# Designing a 64-residue minibinder against a DUF402 domain-containing protein

The surface in question has two parts. One is a strand near the start of the target, L24 to L31, with greasy residues (L24, L25, F26, L31) beside acidic ones (D28, E30). The other lies near its end, K144 to W158, where small and greasy residues (V146, A150, M153, W158) sit next to the acidic pair E154 and E155. The target is a DUF402 domain-containing protein from Eubacteriales, and the binder is a minibinder built mostly of strands.

The structures and the binding outcomes below are all computed; nothing here was measured in a lab.

Target sequence: MNKPSIFRTRYIPFETVDISSDELLFRDEELLITRWKAIKPRNDISGGISYTFLKEGIKISRFYDADKRFAYWYCDIIDVEFDNETDRFTLIDLLLDVKLMPDGTMKVLDADELAEALEKGLITQKQACSSLKKMDNILQQIYKGVFPPAICMEEIYWKV

Starting binder sequence: MIIKIRKREDLEGNELITITLQREKDGNTEIINIFIKIAPDAITIEIIELINGREIKRSYFEFR

Here is the predicted structure of the unmutated complex.
Amino acid sequence: MNKPSIFRTRYIPFETVDISSDELLFRDEELLITRWKAIKPRNDISGGISYTFLKEGIKISRFYDADKRFAYWYCDIIDVEFDNETDRFTLIDLLLDVKLMPDGTMKVLDADELAEALEKGLITQKQACSSLKKMDNILQQIYKGVFPPAICMEEIYWKV
Amino acid sequence: MIIKIRKREDLEGNELITITLQREKDGNTEIINIFIKIAPDAITIEIIELINGREIKRSYFEFR
């Protein structure tokens, strides 16, 4: 499997960032696994492992703190665009996020940004509804104790 | 009991098999995840036991 180009687009603020320098650990038609290091110390996060579920349109990341210890799971709702001719993924942030702490505390983030994006016409009603449905599915998995997906728990990818 | 089996291929062409066993027992969700990697030089197996999403045991086996 070749290493794809990977871009991340967000709407607030609007930007597209090339994240193709992330280390590719795994790729098939349904899943990307990448490892990354924080380039700028914006938080107490040194890096992470990201699991991008291409068909489901979610990205689950294992974040590591400044001491390279597990900090939390971070789940992004996304749309995935793939250009087969250029082997390029564009991951479009749909604004809702979930943080799952080691103690089991769950925080849903940026619901206000979803509302703002919809009010400003930056996203469609269809995108907003899709984001909410994906978020509900993630929350139900957390309530049932079946989150994160099995592949996220495999230690072979956790080496930072 | 729910049983899920997924086959994948890693970047080196090794076969990866994930088996998930899930059941409800005494008000708990019990999960066993089994990760098998088949490489030319070894077969490795990692087994993770979880209750209500919390890992309680992890075992690793390697067969060369």

In the starting model, binder residues R6, R8, L11 and L16 face the target's early strand, while T29, I31, N33, F35, E46, I48, G53 and R58 face the later segment. Each trial below is compared with the best design so far, which at first is the starting design.

## Trial 1: R8L

This edit replaced the arginine at position 8, on the binder's first strand, with leucine. Verdict: an impaired binder, predicted to be far worse, so the starting design stayed in place. R8 had packed against the target's F26 and L31 and formed a salt bridge with D28. The model gave L8 no reliable placement, so its new contacts can't be read. Leucine is greasy enough for F26 and L31 but has no charge to offer D28, which probably contributed to the loss.

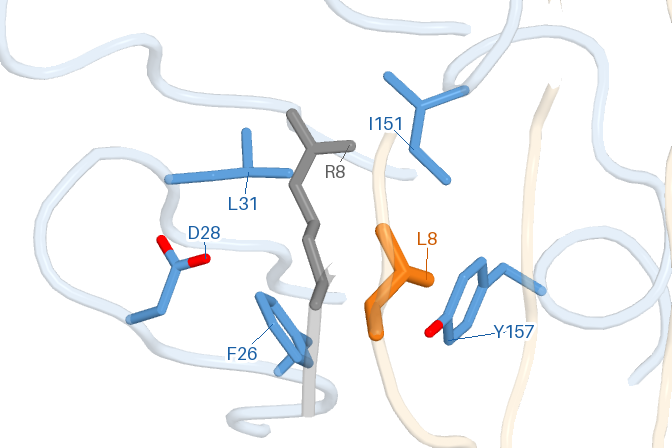
R8L in close-up, with the old side chain in gray, the new one in orange and target residues F26, D28, L31, I151 and Y157 in blue. In every panel, a dashed line is a polar contact in that particular model; the discussion ignores those that don't recur across predictions.

## Trial 2: E9K

Next door on the same strand, this edit swapped a negative side chain for a positive one. So, the E9K variant versus the best design so far: they are predicted to bind about the same, and the edit was not carried forward. E9 had only a marginal contact with the target's F26, and K9 had equally slight ones with F26 and R27. With so little contact either way, even a reversal of charge seems to matter little here.

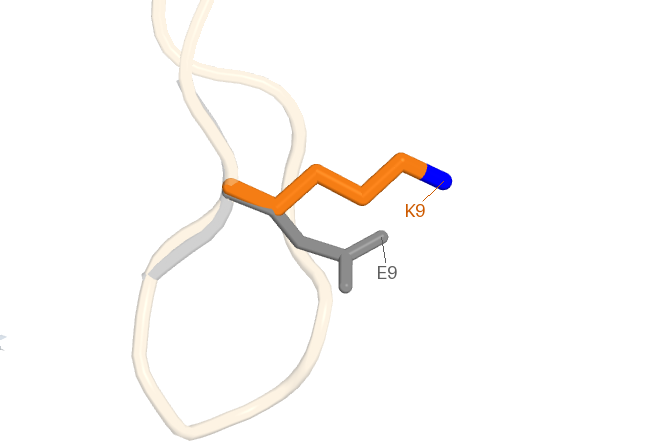
E9K in close-up; no target residue is close enough to be drawn.

## Trial 3: F35M

Here the phenylalanine at position 35, on the third strand, became methionine. The log entry would read: binder likely much looser than the best design so far, which therefore stood. F35 had packed on the target's A150 and E154. M35 could not be placed with confidence. Methionine is also greasy, so the likelier loss is the flat aromatic ring, though without a trustworthy pose that remains an inference.

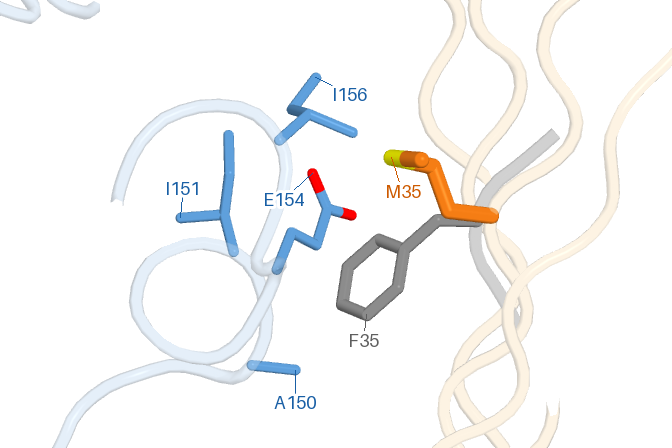
F35M in close-up, with target residues A150, I151, E154 and I156.

## Trial 4: E9I

Position 9 came up again, this time with a greasy isoleucine in place of glutamate. Verdict: an equivalent binder, by prediction, and the best design so far was kept. I9 grazed the target's F26 and R27, much as K9 had, and the neighboring binder residue D10 now packed on F26. Negative, positive and greasy side chains have all come out level here, which suggests that the position sits at the margin of the interface.

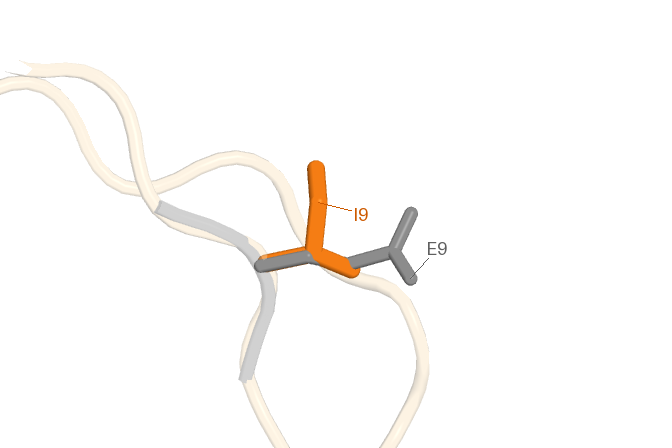
E9I in close-up; no target residue is close enough to be drawn.

## Trial 5: R58A

This edit cut the arginine at position 58, on the fifth strand, down to alanine. So, the R58A variant versus the best design so far: the variant is predicted to bind far weaker, and it was dropped. R58 had been busy, with its side chain hydrogen-bonding to the backbone of the target's M153, packing on E155 and W158, and forming a salt bridge with E155. Alanine is too short and uncharged to do any of this. The model had no dependable position for it.

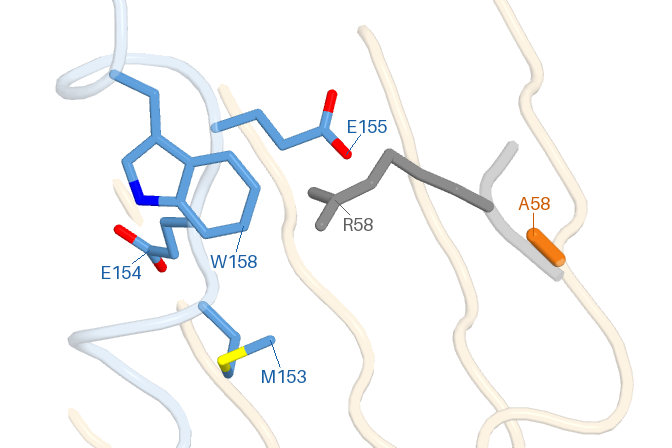
R58A in close-up, with target residues M153, E154, E155 and W158.

## Trial 6: L11F and E55G

Two edits came together: leucine to phenylalanine in the loop at position 11, and glutamate to glycine at position 55 on the fifth strand. Logged outcome: binder likely much looser than the best design so far, which remained unchanged. L11 had packed on the target's M1, L24, L25 and F26, whereas E55 had only brushed M153. Neither new residue was placed reliably. The bulkier ring may not fit where L11 sat, but the pairing leaves the blame unassigned.

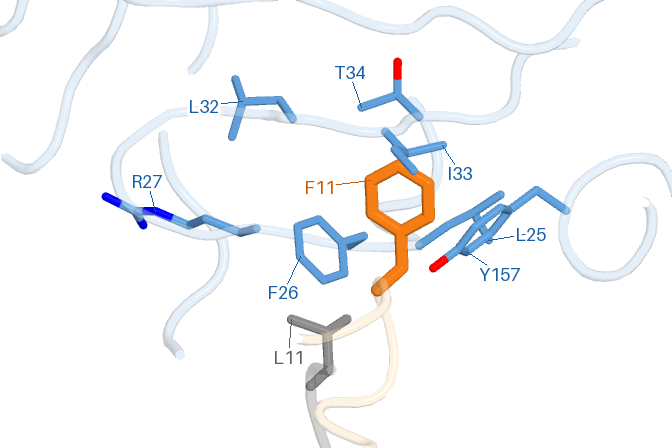
L11F in close-up, laid onto the earlier design's pose, with target residues L25, F26, R27, L32, I33, T34 and Y157.

## Trial 7: E46L and N52S

This pair put leucine at position 46 on the fourth strand and serine at position 52 in a loop. Verdict: an impaired binder, predicted to be worse, and neither edit was kept. E46 had sat close to the like-charged E154 and E155 of the target, while its side chain hydrogen-bonded to the backbone of E155. L46 packed on E155 instead. Position 52 made only faint contact before and after. Elsewhere, L16 left F26 for I156, and N33 and I48 lost their packing on A150 and M153. Those losses may explain the result, but not which edit caused them.

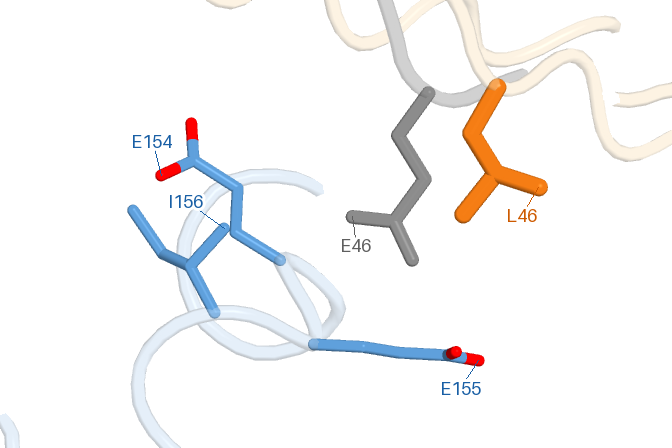
E46L in close-up, with target residues E154, E155 and I156.

## Trial 8: Y60K

The tyrosine at position 60, on the fifth strand, became lysine. So, the Y60K variant versus the best design so far: the variant is predicted to bind tighter, and it became the new best. Y60 had no lasting contact with the target. K60 formed a salt bridge with E155, while R58 gave up its own salt bridge to that same residue. A positive charge beside an acidic patch is a sensible match, and the likely source of the gain.

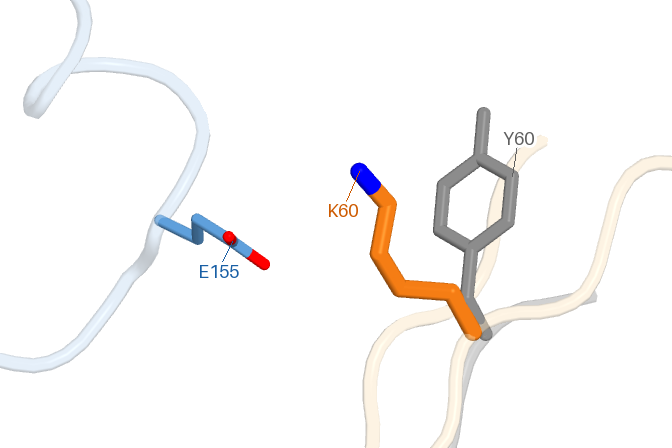
Y60K in close-up, with target residue E155.

## Trial 9: N33H

With K60 in place, the asparagine at position 33, on the third strand, was changed to histidine. Logged outcome: binder likely tighter than the best design so far, so N33H was carried forward too. Both N33 and H33 packed on the target's A150, so the contacts alone don't account for the improvement. Histidine's larger, aromatic side chain may simply cover that small alanine better.

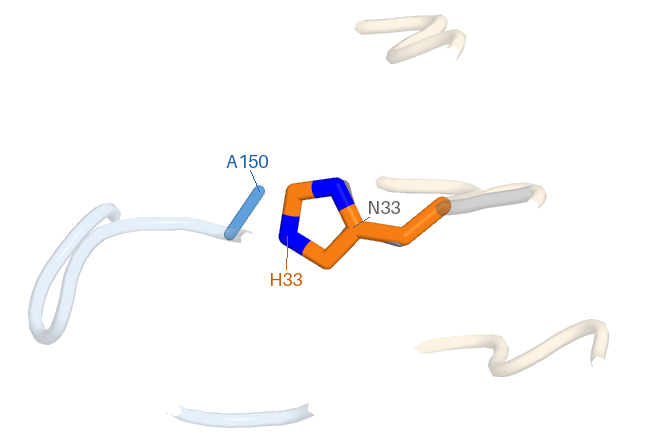
N33H in close-up, with target residue A150.

## Trial 10: L16N and I31Y

This pair placed a polar asparagine at position 16 on the second strand and a tyrosine at position 31 on the third. Verdict: an impaired binder, predicted to be far worse, and both edits were discarded. L16 had packed on the target's F26; N16 only skimmed E154 and Y157. Y31 still packed on V146, as I31 had, but nearby T29 lost its side-chain hydrogen bond to the backbone of K144. D10 picked up packing on F26. Losing a greasy partner for F26 probably hurt, although the tyrosine may share the blame.

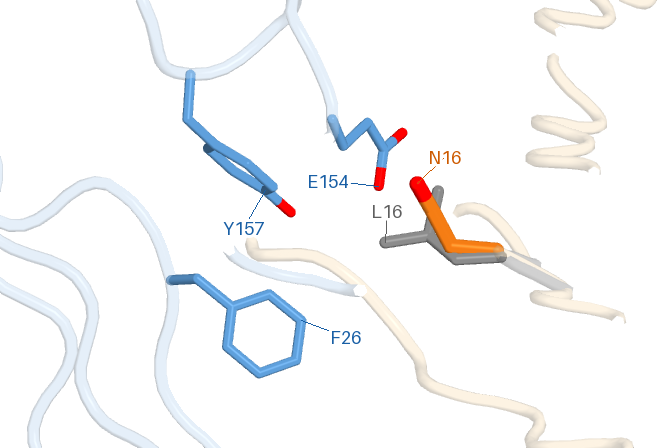
L16N in close-up, with target residues F26, E154 and Y157.

## Trial 11: I31L and I48V

Both edits exchanged one greasy residue for another, at position 31 on the third strand and position 48 on the fourth. So, the I31L and I48V variant versus the best design so far: the variant is predicted to bind tighter, and both edits were carried forward. L31 kept the packing on the target's V146. V48, a smaller residue, had only slight contact with M153, where I48 had packed, but H33 now packed on M153 as well as A150. That new contact may have helped; the separate contributions are unknown.

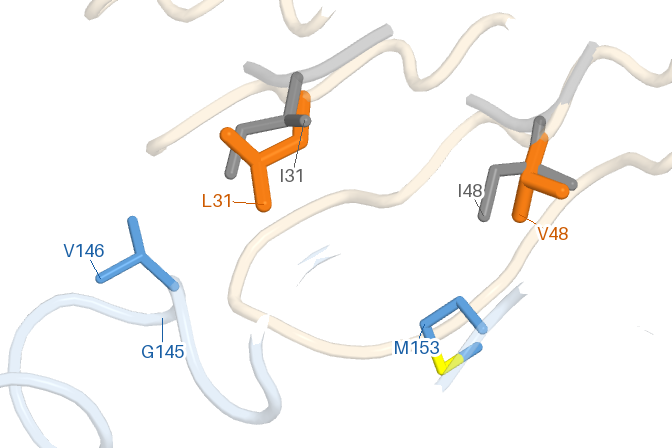
I31L and I48V in close-up, with target residues G145, V146 and M153.

## Trial 12: E46L

Leucine returned to position 46, now by itself and on the improved background. Logged outcome: binder likely on par with the best design so far, which was retained. E46 had packed on the target's E155 and hydrogen-bonded to its backbone, despite the like charges of E154 and E155. L46 packed on both glutamates. The swap probably trades a repulsion for a lost hydrogen bond. Around it, R58 regained its salt bridge with E155, R54 and E55 gained contacts with P102 and M153, and R58 and K60 lost packing on E155.

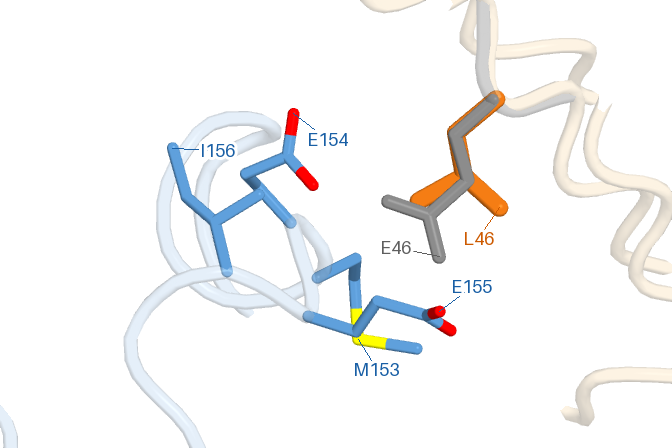
E46L in close-up, with target residues M153, E154, E155 and I156.

## Trial 13: L11V

This edit shortened the leucine at loop position 11 to valine. Verdict: an impaired binder, predicted to be worse, so L11 stayed. The leucine had packed on the target's M1, L24, L25 and F26, and the valine held no stable contact with any of them. Both are greasy, so size is the probable difference: valine seems too small to reach this cluster.

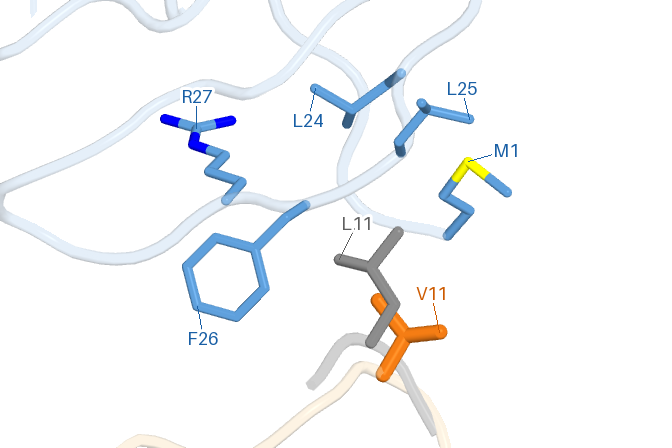
L11V in close-up, with target residues M1, L24, L25, F26 and R27.

## Trial 14: D10A

The aspartate at position 10, on the first strand, was reduced to alanine. So, the D10A variant versus the best design so far: they are predicted to bind about the same, and D10 was kept. Each residue made only glancing contact with the target's F26. R54 gained a side-chain hydrogen bond to the backbone of P102, with no clear benefit. The charge on D10 appears to do little for binding.

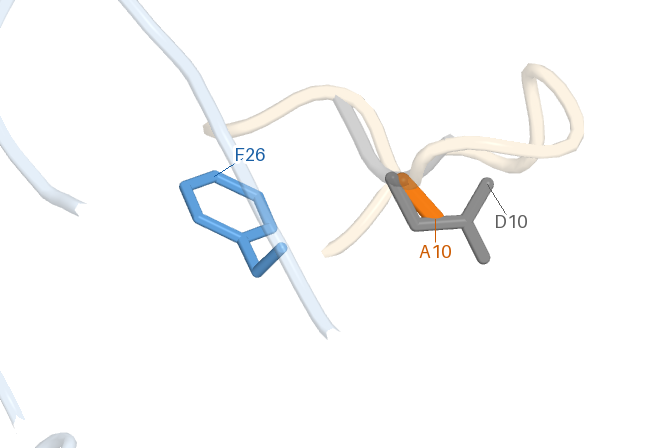
D10A in close-up, with target residue F26.

## Trial 15: R58Q

Position 58 was tested again, with a glutamine that is polar but uncharged. Logged outcome: binder likely looser than the best design so far, and R58 remained. R58 had hydrogen-bonded to the backbone of the target's M153 and packed on E155 and W158. Q58 kept only the packing on E155, while E46 gained packing on E154. Glutamine is shorter than arginine and lacks its positive charge, and either could explain the loss.

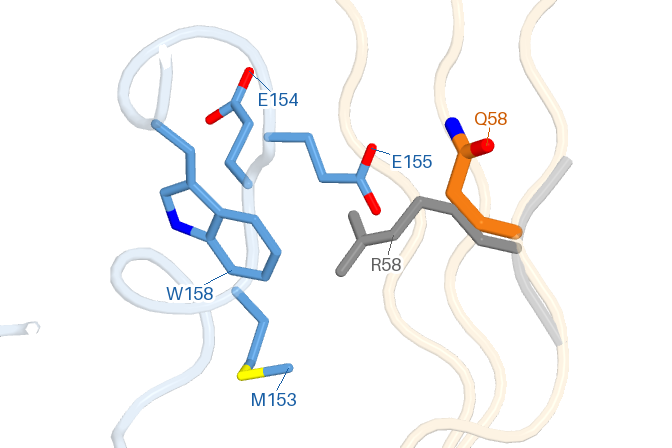
R58Q in close-up, with target residues M153, E154, E155 and W158.

## Trial 16: L31Y and K60H

This pair put tyrosine at position 31 and histidine at position 60. Verdict: an impaired binder, predicted to be far worse, and neither edit was carried forward. Y31 still packed on the target's V146, as L31 had. K60 had packed on E155 and formed a salt bridge with it, and H60 made no lasting contact at all. The lost charge pairing is a plausible cause, but the tyrosine's share can't be separated out.

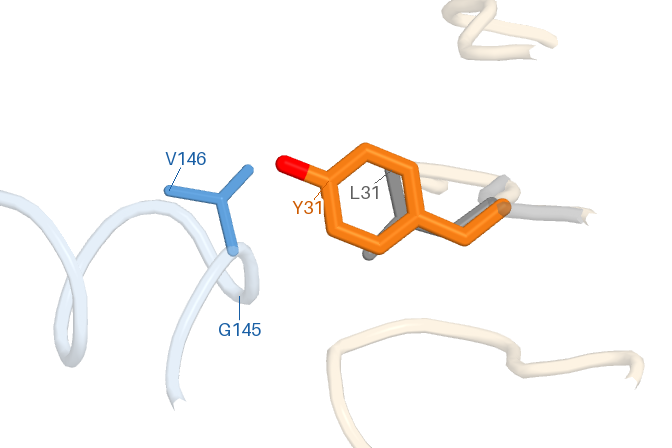
L31Y in close-up, with target residues G145 and V146.

## Trial 17: D10Y and E46W

Two large aromatic residues went in together, tyrosine at position 10 and tryptophan at position 46. So, the D10Y and E46W variant versus the best design so far: the variant is predicted to bind far weaker, and it was rejected. D10 had barely met the target's F26, while E46 had packed on E155 and hydrogen-bonded to its backbone. Neither newcomer was placed with confidence. Since smaller replacements at both positions had come out level, bulk is a reasonable suspect, at one site or both.

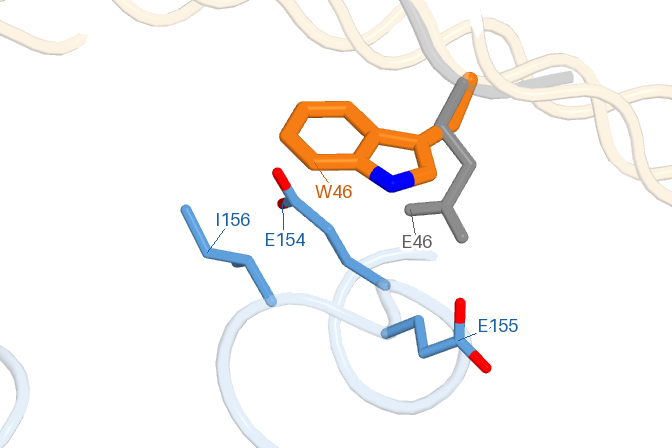
E46W in close-up, laid onto the earlier design's pose, with target residues E154, E155 and I156.

## The final design

The overall best is the design from trial 11, which carries I31L, N33H, I48V and Y60K. It is predicted to bind far better than the starting design, and its interface is modelled with confidence.

Final binder sequence: MIIKIRKREDLEGNELITITLQREKDGNTELIHIFIKIAPDAITIEIVELINGREIKRSKFEFR

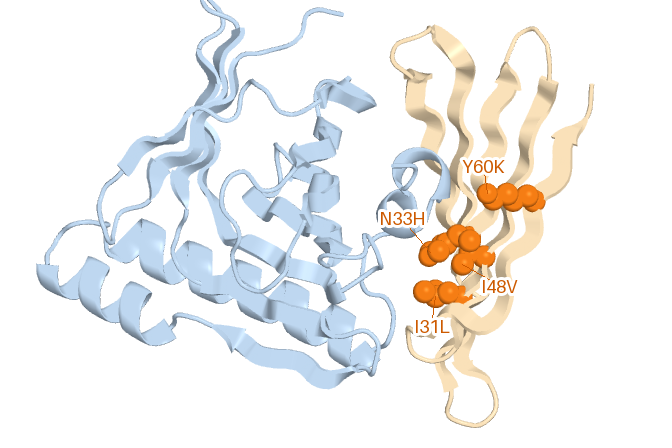
The whole final complex, with the target in pale blue, the binder in pale orange, and the side chains that differ from the start as orange spheres.

## What this target wants from a binder

The predictions favor positive side chains around the target's E155. Arginine at 58 did better than alanine or glutamine, and lysine at 60 improved on tyrosine; histidine at 60 lost, though in company with L31Y. R8 also looks worth keeping beside F26 and L31, although its salt bridge with D28 is absent from the final model.

The greasy strand around F26 favors leucine at 11, where valine was too little and phenylalanine failed alongside E55G. Leucine at 16 is probably important too, but its only replacement, asparagine, was tested together with a tyrosine at 31.

Against V146, A150 and M153, the predictions favor leucine at 31, histidine at 33 and phenylalanine at 35. Tyrosine at 31 is best avoided for now, since it lost badly both times, each time with a partner edit. Valine at 48 is acceptable, but was never tested apart from I31L.

Position 46 tolerates glutamate or leucine, while tryptophan there is doubtful. Positions 9 and 10 are forgiving of small or modest changes, so they offer little to gain. T29 and G53 hydrogen-bond to K144 and G145 in the final model, but neither was edited, so their importance remains untested.